Mutations of a minibinder against a YceI-like domain-containing protein

The target was a YceI-like domain-containing protein from Verrucomicrobiaceae.

Target sequence: MKLSFAFLTTVAVIVGLQQPTHAQSITQWNGSASITFAGTSTLHDWSGSVKAQPFITSVGMSDAAKPSSIKARVEVKAAEMDTKESKRDENMRKALRASDHPLVVGDIDTQFSHLTPGIGATPQVLPFNLVIMGKSQSSVATISNWKQKGDSASFEMDFDVSMKTYSIRVPSVMLVIRVGDVVKVHAKVTLEKVNA

Starting binder: GETLAEIIAALKRFLARRLREARRSGSEDALSEDDEENRRYFRRLYRRLARALGPEYSQDEIDELVKEIGRDAFQELR

Here is the predicted structure of the unmutated complex.
């Protein structure tokens, strides 16, 4: 009795269907930030600057190849903050307990649409977490001056920091000379795409 | 113009007044930057002191001098 060969072409046709799999991609960008900060006191206003440590920004891409998410950890060394006055810098490092908490950290993990220019006059607002002296608080920055050309992008951030919220203690002098609670922060951010 | 000694005396009188106000109220919060007129006057005195001392004095040095004047005013109230 001879065995007939039967073709099982039905299974081969099913396997011939397109395999779905456009996996979302992540685009990495080298980041830098120049940061200025300003405050008040009884005697005068004061200001300072610092550069962030170099950081990586991860941008998630949607199925339509458009930016959908953004994630970054931005670190600032408290010891590198510079107010142009050595005594003020020393007092600031003491107030921040810089030896125990050497880093101020900004954590961004949100939708990319927070960075795109506002349509009309509405400013864009970026939620992030700010960690000072090991305390993490939710913060919101105003985004402005978004610019992108090819593999380069830049923008500016503005946000306020309440020292009382972080339990940053700056002693008054004789109850009369005090530092104002709110520090205004301005950052200029530059991103450069990493080519794989 | 106004001498350095005259400016220091004005600062000492102002700080002594503010310290007496603090002692009568019994509250640290009463002496924060809660009075814009007093803040503006204090900052004017600070600027006059800075001008009289000249550019060789840093902001840190001027701040420490103002604190020393305040300590002298506080000691006289004890």
């Amino acid at each position: 009795m001879k065995l007939s060969f039967a073709f099982l072409t039905t299974v081969a046709v099913i396997v011939g269907l397109q395999q779905p799999t456009h996996a979302q991609s992540i685009t990495q960008w080298n980041g830098s930030a120049s940061i200025t900060f300003a405050g008040t006191s009884t005697l005068h206003d004061w200001s300072g600057s610092v550069k962030a440590q170099p950081f990586i920004t991860s941008v998630g891409m949607s199925d339509a190849a458009k930016p959908s998410s953004i994630k970054a950890r931005v670190e600032v060394k408290a010891a590198e903050m510079d107010t142009k006055e050595s005594k003020r810098d020393e007092n600031m490092r003491k107030a921040l307990r810089a030896s125990d908490h050497p880093l101020v950290v900004g954590d961004i993990d949100t939708q990319f649409s927070h960075l795109t220019p506002g349509i009309g006059a509405t400013p864009q607002v970026l939620p992030f977490n700010l960690v000072i002296m090991g305390k993490s608080q939710s913060s919101v920055a105003t985004i402005s001056n978004w610019k992108q050309k090819g593999d380069s992008a830049s923008f500016e951030m503005d946000f306020d920091v309440s020292m009382k919220t972080y339990s940053i203690r700056v002693p008054s002098v004789m109850l009369v000379i005090r530092v104002g609670d709110v520090v205004k922060v301005h950052a200029k951010v530059t991103l450069e795409k990493v080519n794989a | 113009g106004e001498t350095l000694a005259e400016i220091i005396a004005a600062l000492k009188r102002f700080l002594a007044r503010r310290l007496r106000e603090a002692r009568r109220s019994g509250s640290e919060d009463a002496l924060s930057e809660d009075d814009e007129e007093n803040r503006r006057y204090f900052r004017r005195l600070y600027r006059r002191l800075a001008r009289a001392l000249g550019p060789e004095y840093s902001q840190d040095e001027i701040d420490e001098l103002v604190k020393e004047i305040g300590r002298d005013a506080f000691q006289e109230l004890r």

All structures and effects described here came from comparing predicted complexes, and none was measured.

The first step, S32P+F42L, improved predicted binding, and the variant became the current lead. In helix 2, F42 had lain against target T42, L43 and I177, whereas the smaller leucine touched only L43. Loop position 32 had no stable target contact before or after, and binder D63 lost its contact with target L43. These changes did not explain the gain.

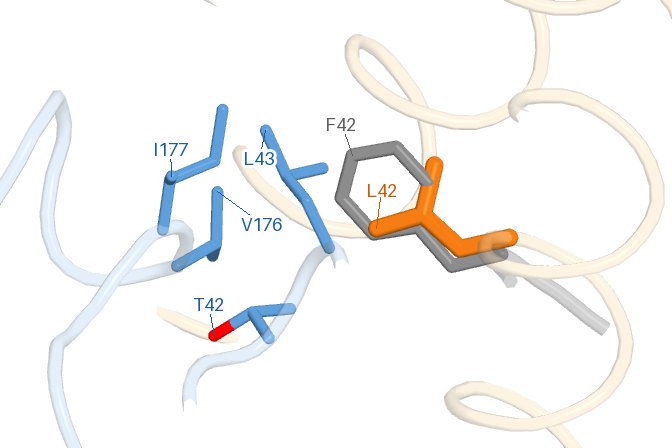
F42L beside target T42, L43, V176 and I177, with the old side chain in gray, the new one in orange and target residues in blue. These views use one predicted model apiece and draw its polar contacts as dashes; the text counts only contacts that most of the models share.

Q59D+G70R sharply reduced predicted binding. In helix 3, Q59 had contacted target H44 and hydrogen-bonded to E85 and R88, while G70 grazed M174. The variant could not be placed reliably. Aspartate may have been repelled by target E85, or arginine may have crowded the nonpolar surface around M174.

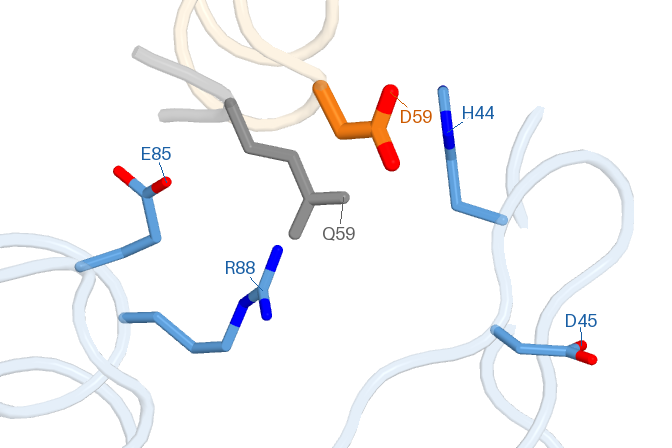
Q59D with target H44, D45, E85 and R88.

L15V+F74I was predicted to bind much more weakly. L15 in helix 1 had brushed target V176, and F74 in helix 3 had rested against M174. No dependable complex emerged. Both replacements were smaller and beta-branched, which could have loosened nonpolar packing or destabilized the helices.

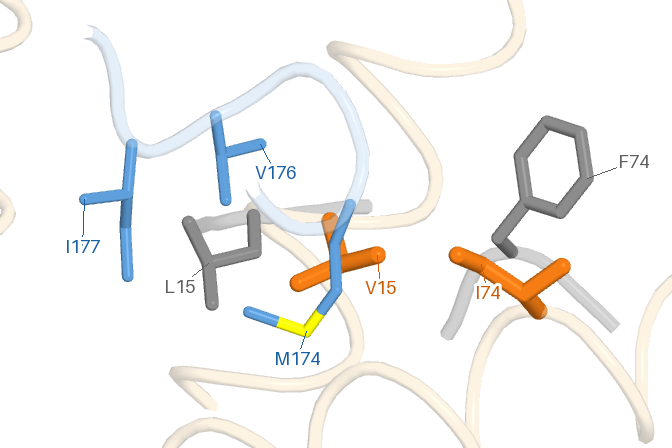
L15V+F74I with target M174, V176 and I177.

R43A+V66I also underperformed badly in silico. R43 in helix 2 had hydrogen-bonded to the backbone of target S41 and T42, lain along L43 and H44, and formed a salt bridge with D45. V66 in helix 3 had touched target L43. The new binding mode was uncertain, but alanine could supply none of the arginine's polar interactions, making it the likelier cause.

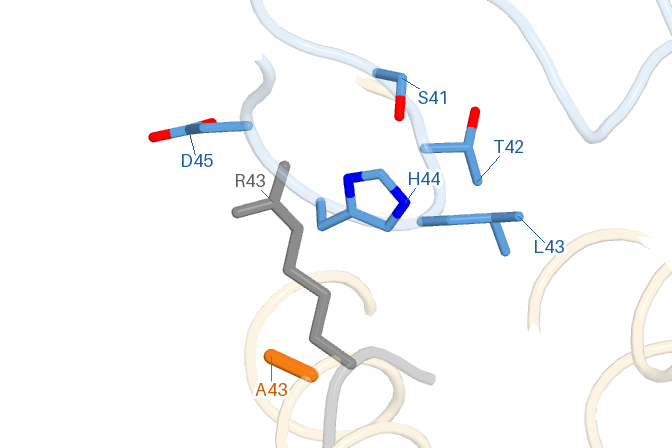
R43A with target S41, T42, L43, H44 and D45.

With Y46I+V66Y, predicted binding fell steeply. Y46 in helix 2 had covered target L43 and H44, with binder V66 also meeting L43. The variant had no trustworthy placement. Removing a ring at one position and adding one at the other may have spoiled the fit around that leucine.

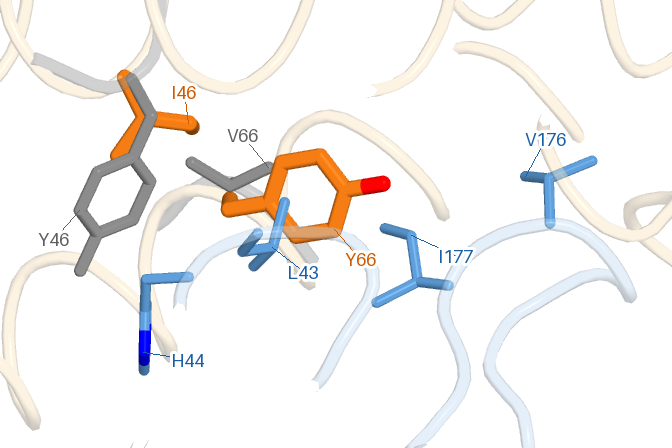
Y46I+V66Y laid onto the earlier pose, with target L43, H44, V176 and I177.

E28L+R43N greatly reduced predicted binding. Loop residue E28 had touched target L175 and made a backbone hydrogen bond to R178. Although no reliable complex was obtained, asparagine presumably lacked the reach and charge with which R43 engaged target S41 through D45.

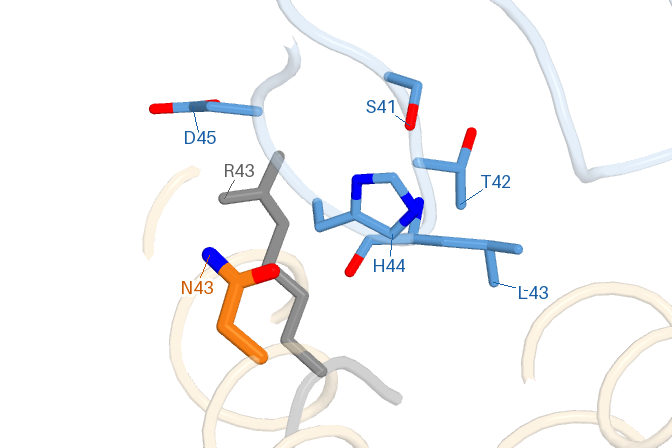
R43N with target S41, T42, L43, H44 and D45.

A22I+D60S left predicted binding essentially unchanged and was not kept. In helix 1, I22 reached target L175 and V176, where alanine had made no lasting contact. In helix 3, D60 had bonded to the backbone from target E85 through R88, despite lying near the like charge of E85. Serine hydrogen-bonded to E85 but gave up the rest, and binder R39 lost a salt bridge to target D45. Gains and losses may have cancelled.

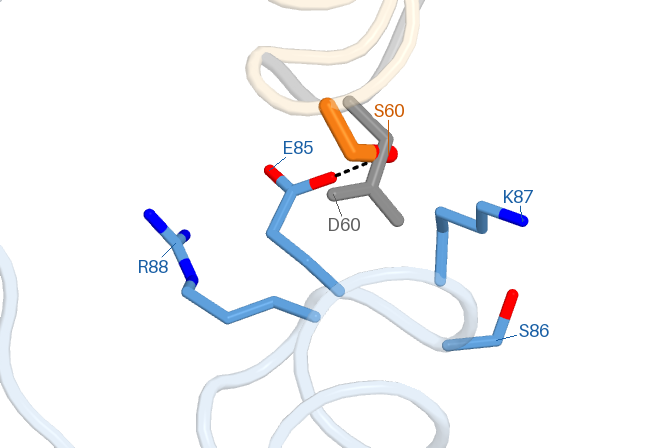
D60S with target E85, S86, K87 and R88.

D63T+E64D, both in helix 3, was predicted to bind far more weakly. D63 had hydrogen-bonded to target H44, while E64 only skimmed K87. The complex became uncertain, possibly because threonine could not reproduce the histidine bond, or because both replacements suited a helix less well.

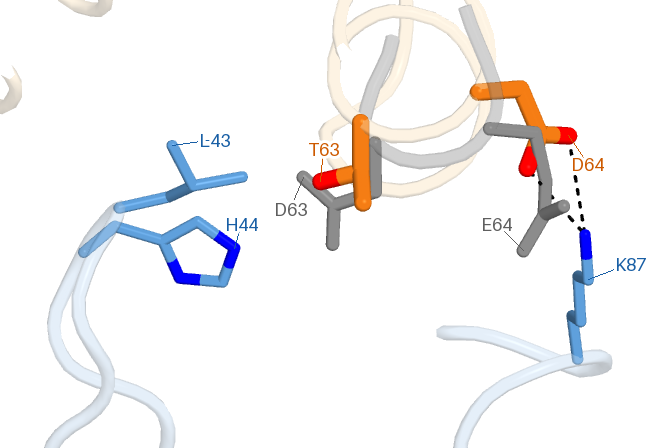
D63T+E64D with target L43, H44 and K87.

Q59H+D60S strongly underperformed the current lead in silico. These neighbors had jointly held the target stretch from E85 to R88, and the variant found no convincing binding mode. Because D60S had been tolerated alongside A22I, suspicion fell on the loss of glutamine, although the serine may have compounded it.

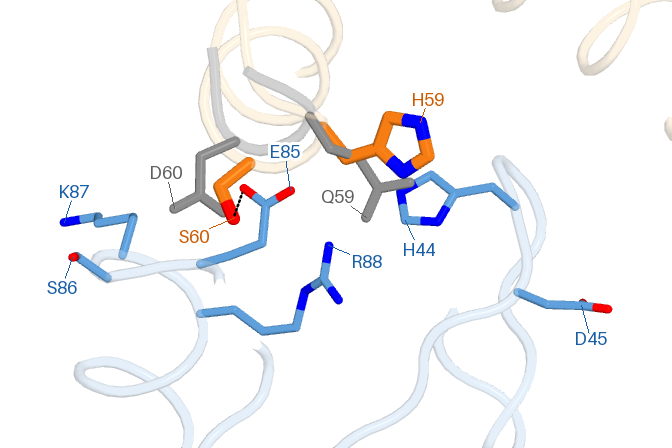
Q59H+D60S with target H44, D45, E85, S86, K87 and R88.

Predicted binding dropped sharply with E28S+R43V. S28 only grazed target L175 and lost the bond to R178. V43 made marginal contact with target T42 and L43, without the arginine's hydrogen bonds or salt bridge. Binder R39 also lost target D45, and Q59 lost E85, while A30 gained a contact with R178. The pattern suggested that R43 helped seat the wider polar interface, though it was never mutated alone.

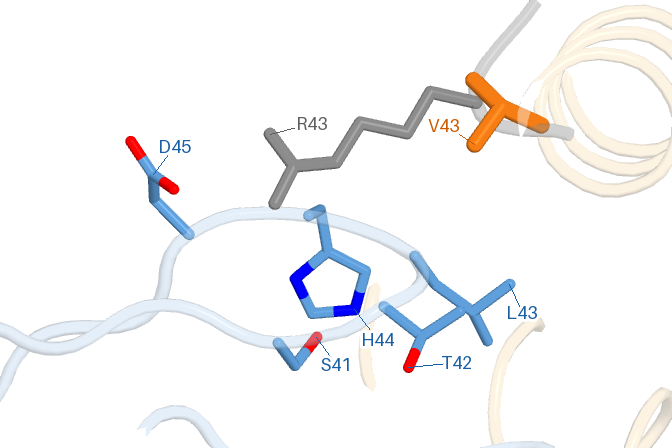
R43V with target S41, T42, L43, H44 and D45.

I62T+R78Q outperformed the current lead in silico and replaced it. Neither position 62 in helix 3 nor the C-terminal position 78 contacted the target consistently, before or after mutation. The interface contacts therefore offered no explanation.

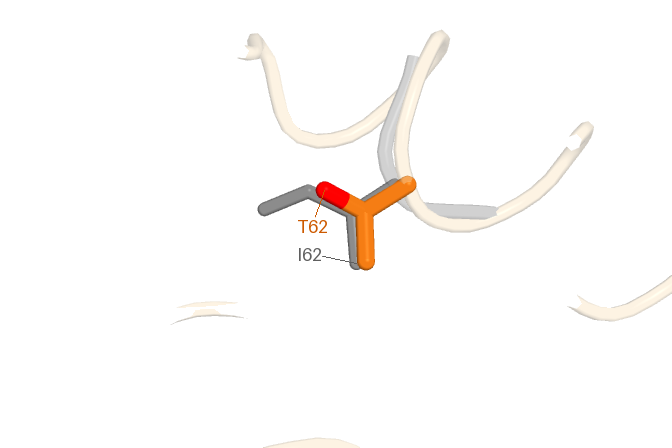
I62T, with no target residue close enough to be drawn.

L19F+E61Q reduced predicted binding by a wide margin. In helix 1, L19 had touched target M174, and phenylalanine extended this to V176. Position 61 in helix 3 stayed off the interface. Binder D29 gained a salt bridge to target R178, and A30 a backbone bond to L175. However, binder R18 lost target V176, E28 lost L175, and D60 lost its bond to S86. This mixed exchange did not clearly account for so large a decline.

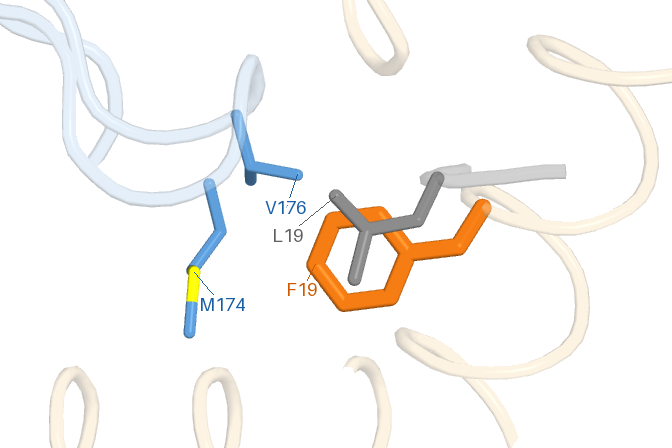
L19F with target M174 and V176.

Y46L+D60E was predicted to bind much more weakly, and its position on the target was unresolved. Leucine may have covered target L43 and H44 less well than the tyrosine ring had. Glutamate kept the charge of D60, but its extra length may have misaligned the bonds to the target backbone at S86 through R88.

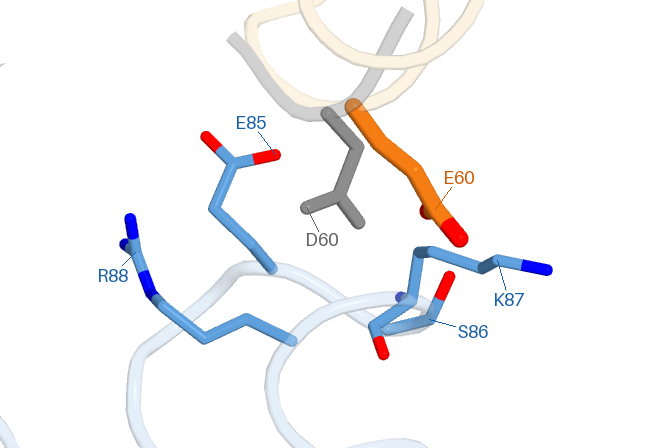
D60E laid onto the earlier pose, with target E85, S86, K87 and R88.

P32N+F74M made no appreciable difference to predicted binding, and the current lead stood. N32 brushed target R178, where proline had made no stable contact. M74 retained the contact with target M174, suggesting that a flexible nonpolar side chain could substitute for the ring.

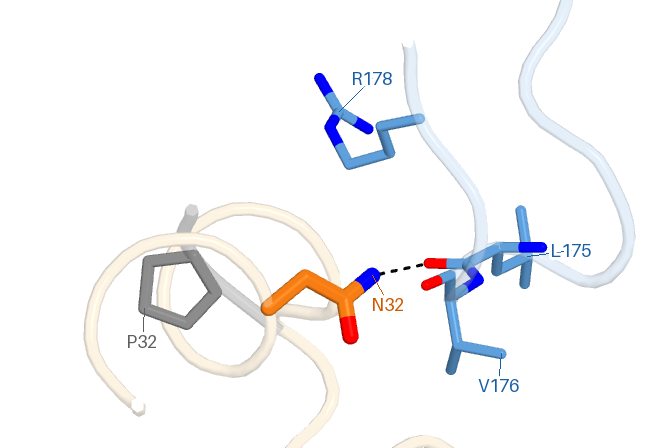
P32N, with the old binder laid onto the new pose, near target L175, V176 and R178.

Q59W+R71Y underperformed heavily in silico. Q59 had sat against target H44 and E85 and bonded to R88, while R71 in helix 3 had lain against M174. No credible complex was found. Tryptophan probably fitted the polar site poorly, consistent with the earlier Q59 variants, but a contribution from the tyrosine could not be excluded.

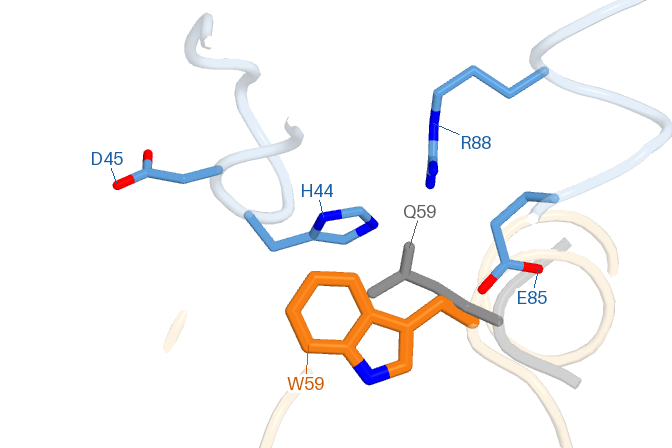
Q59W with target H44, D45, E85 and R88.

L15K+L31I severely reduced predicted binding. L15 had lightly touched target V176 and I177, and loop residue L31 had skirted L175, V176 and R178. The variant could not be positioned with confidence. As with L15V, disturbed nonpolar packing was a plausible cause, here through an introduced charge.

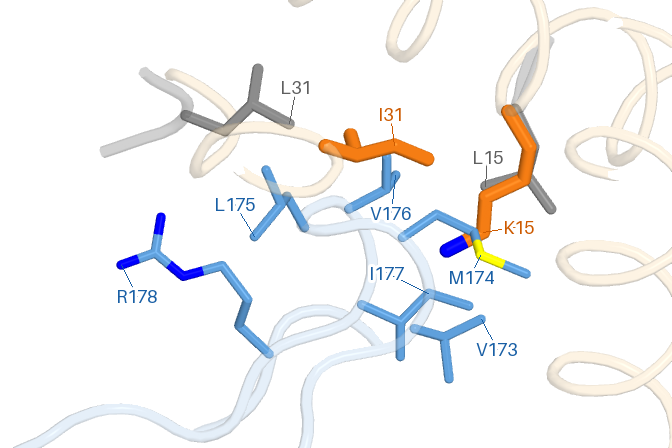
L15K+L31I laid onto the earlier pose, with target V173 through R178.

L19F+G70V was predicted to bind more tightly and became the current lead. Where glycine had only grazed target M174, valine contacted V173, M174, V176 and I177, and binder K67 also reached I177. As in the earlier L19F variant, F19 touched target M174 and V176, D29 paired with R178, and R18 and E28 lost their contacts with V176 and L175. Since L19F had fared poorly with E61Q, valine filling the nonpolar gap was the likeliest source of the gain, although it was not tested alone.

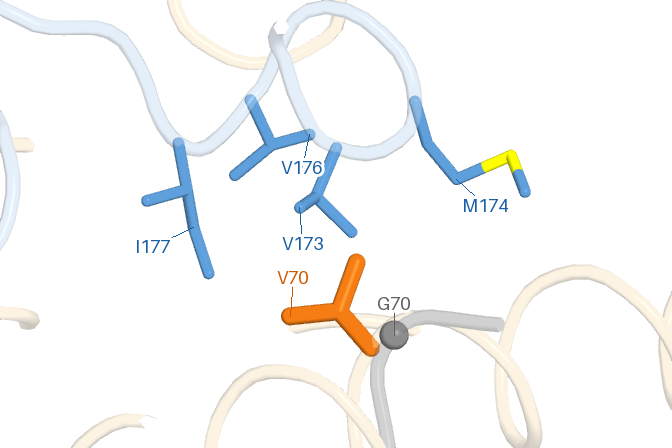
G70V with target V173, M174, V176 and I177.

This variant was the best design overall. It carried L19F+S32P+F42L+I62T+G70V+R78Q, had a confidently modelled interface and far outperformed the starting binder in silico.

Final binder: GETLAEIIAALKRFLARRFREARRSGSEDALPEDDEENRRYLRRLYRRLARALGPEYSQDETDELVKEIVRDAFQELQ

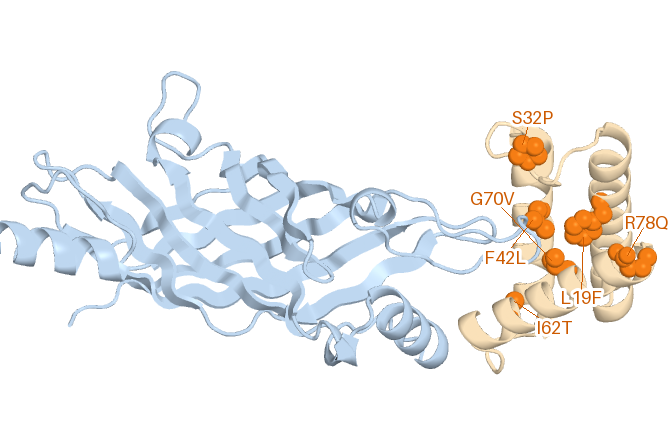
The whole final complex, with the target in pale blue, the binder in pale orange and side chains that differ from the start as orange spheres.

The predictions favored a binder that engaged three target patches, though paired mutations left individual contributions uncertain. Around target S41 through D45, they favored a long, positive R43, an aromatic Y46, aliphatic L42 and V66 against target L43, and D63 bonded to H44. At target E85 through R88, they favored the amide of Q59 and a short polar residue at binder position 60, with aspartate retained and serine tolerated in one pairing. Along target V173 through I177, they favored nonpolar cover from F19, L31, a compact V70 and phenylalanine or methionine at 74, with binder D29 pairing with the adjacent target R178.

The predictions argued against shortening or neutralizing R43, replacing Q59, exchanging Y46 for an aliphatic residue, or shrinking or charging L15. Variants with glutamate at 60, threonine at 63 or arginine at 70 also fared poorly. Overall, they favored preserving the polar contacts while filling the nonpolar space beside target M174.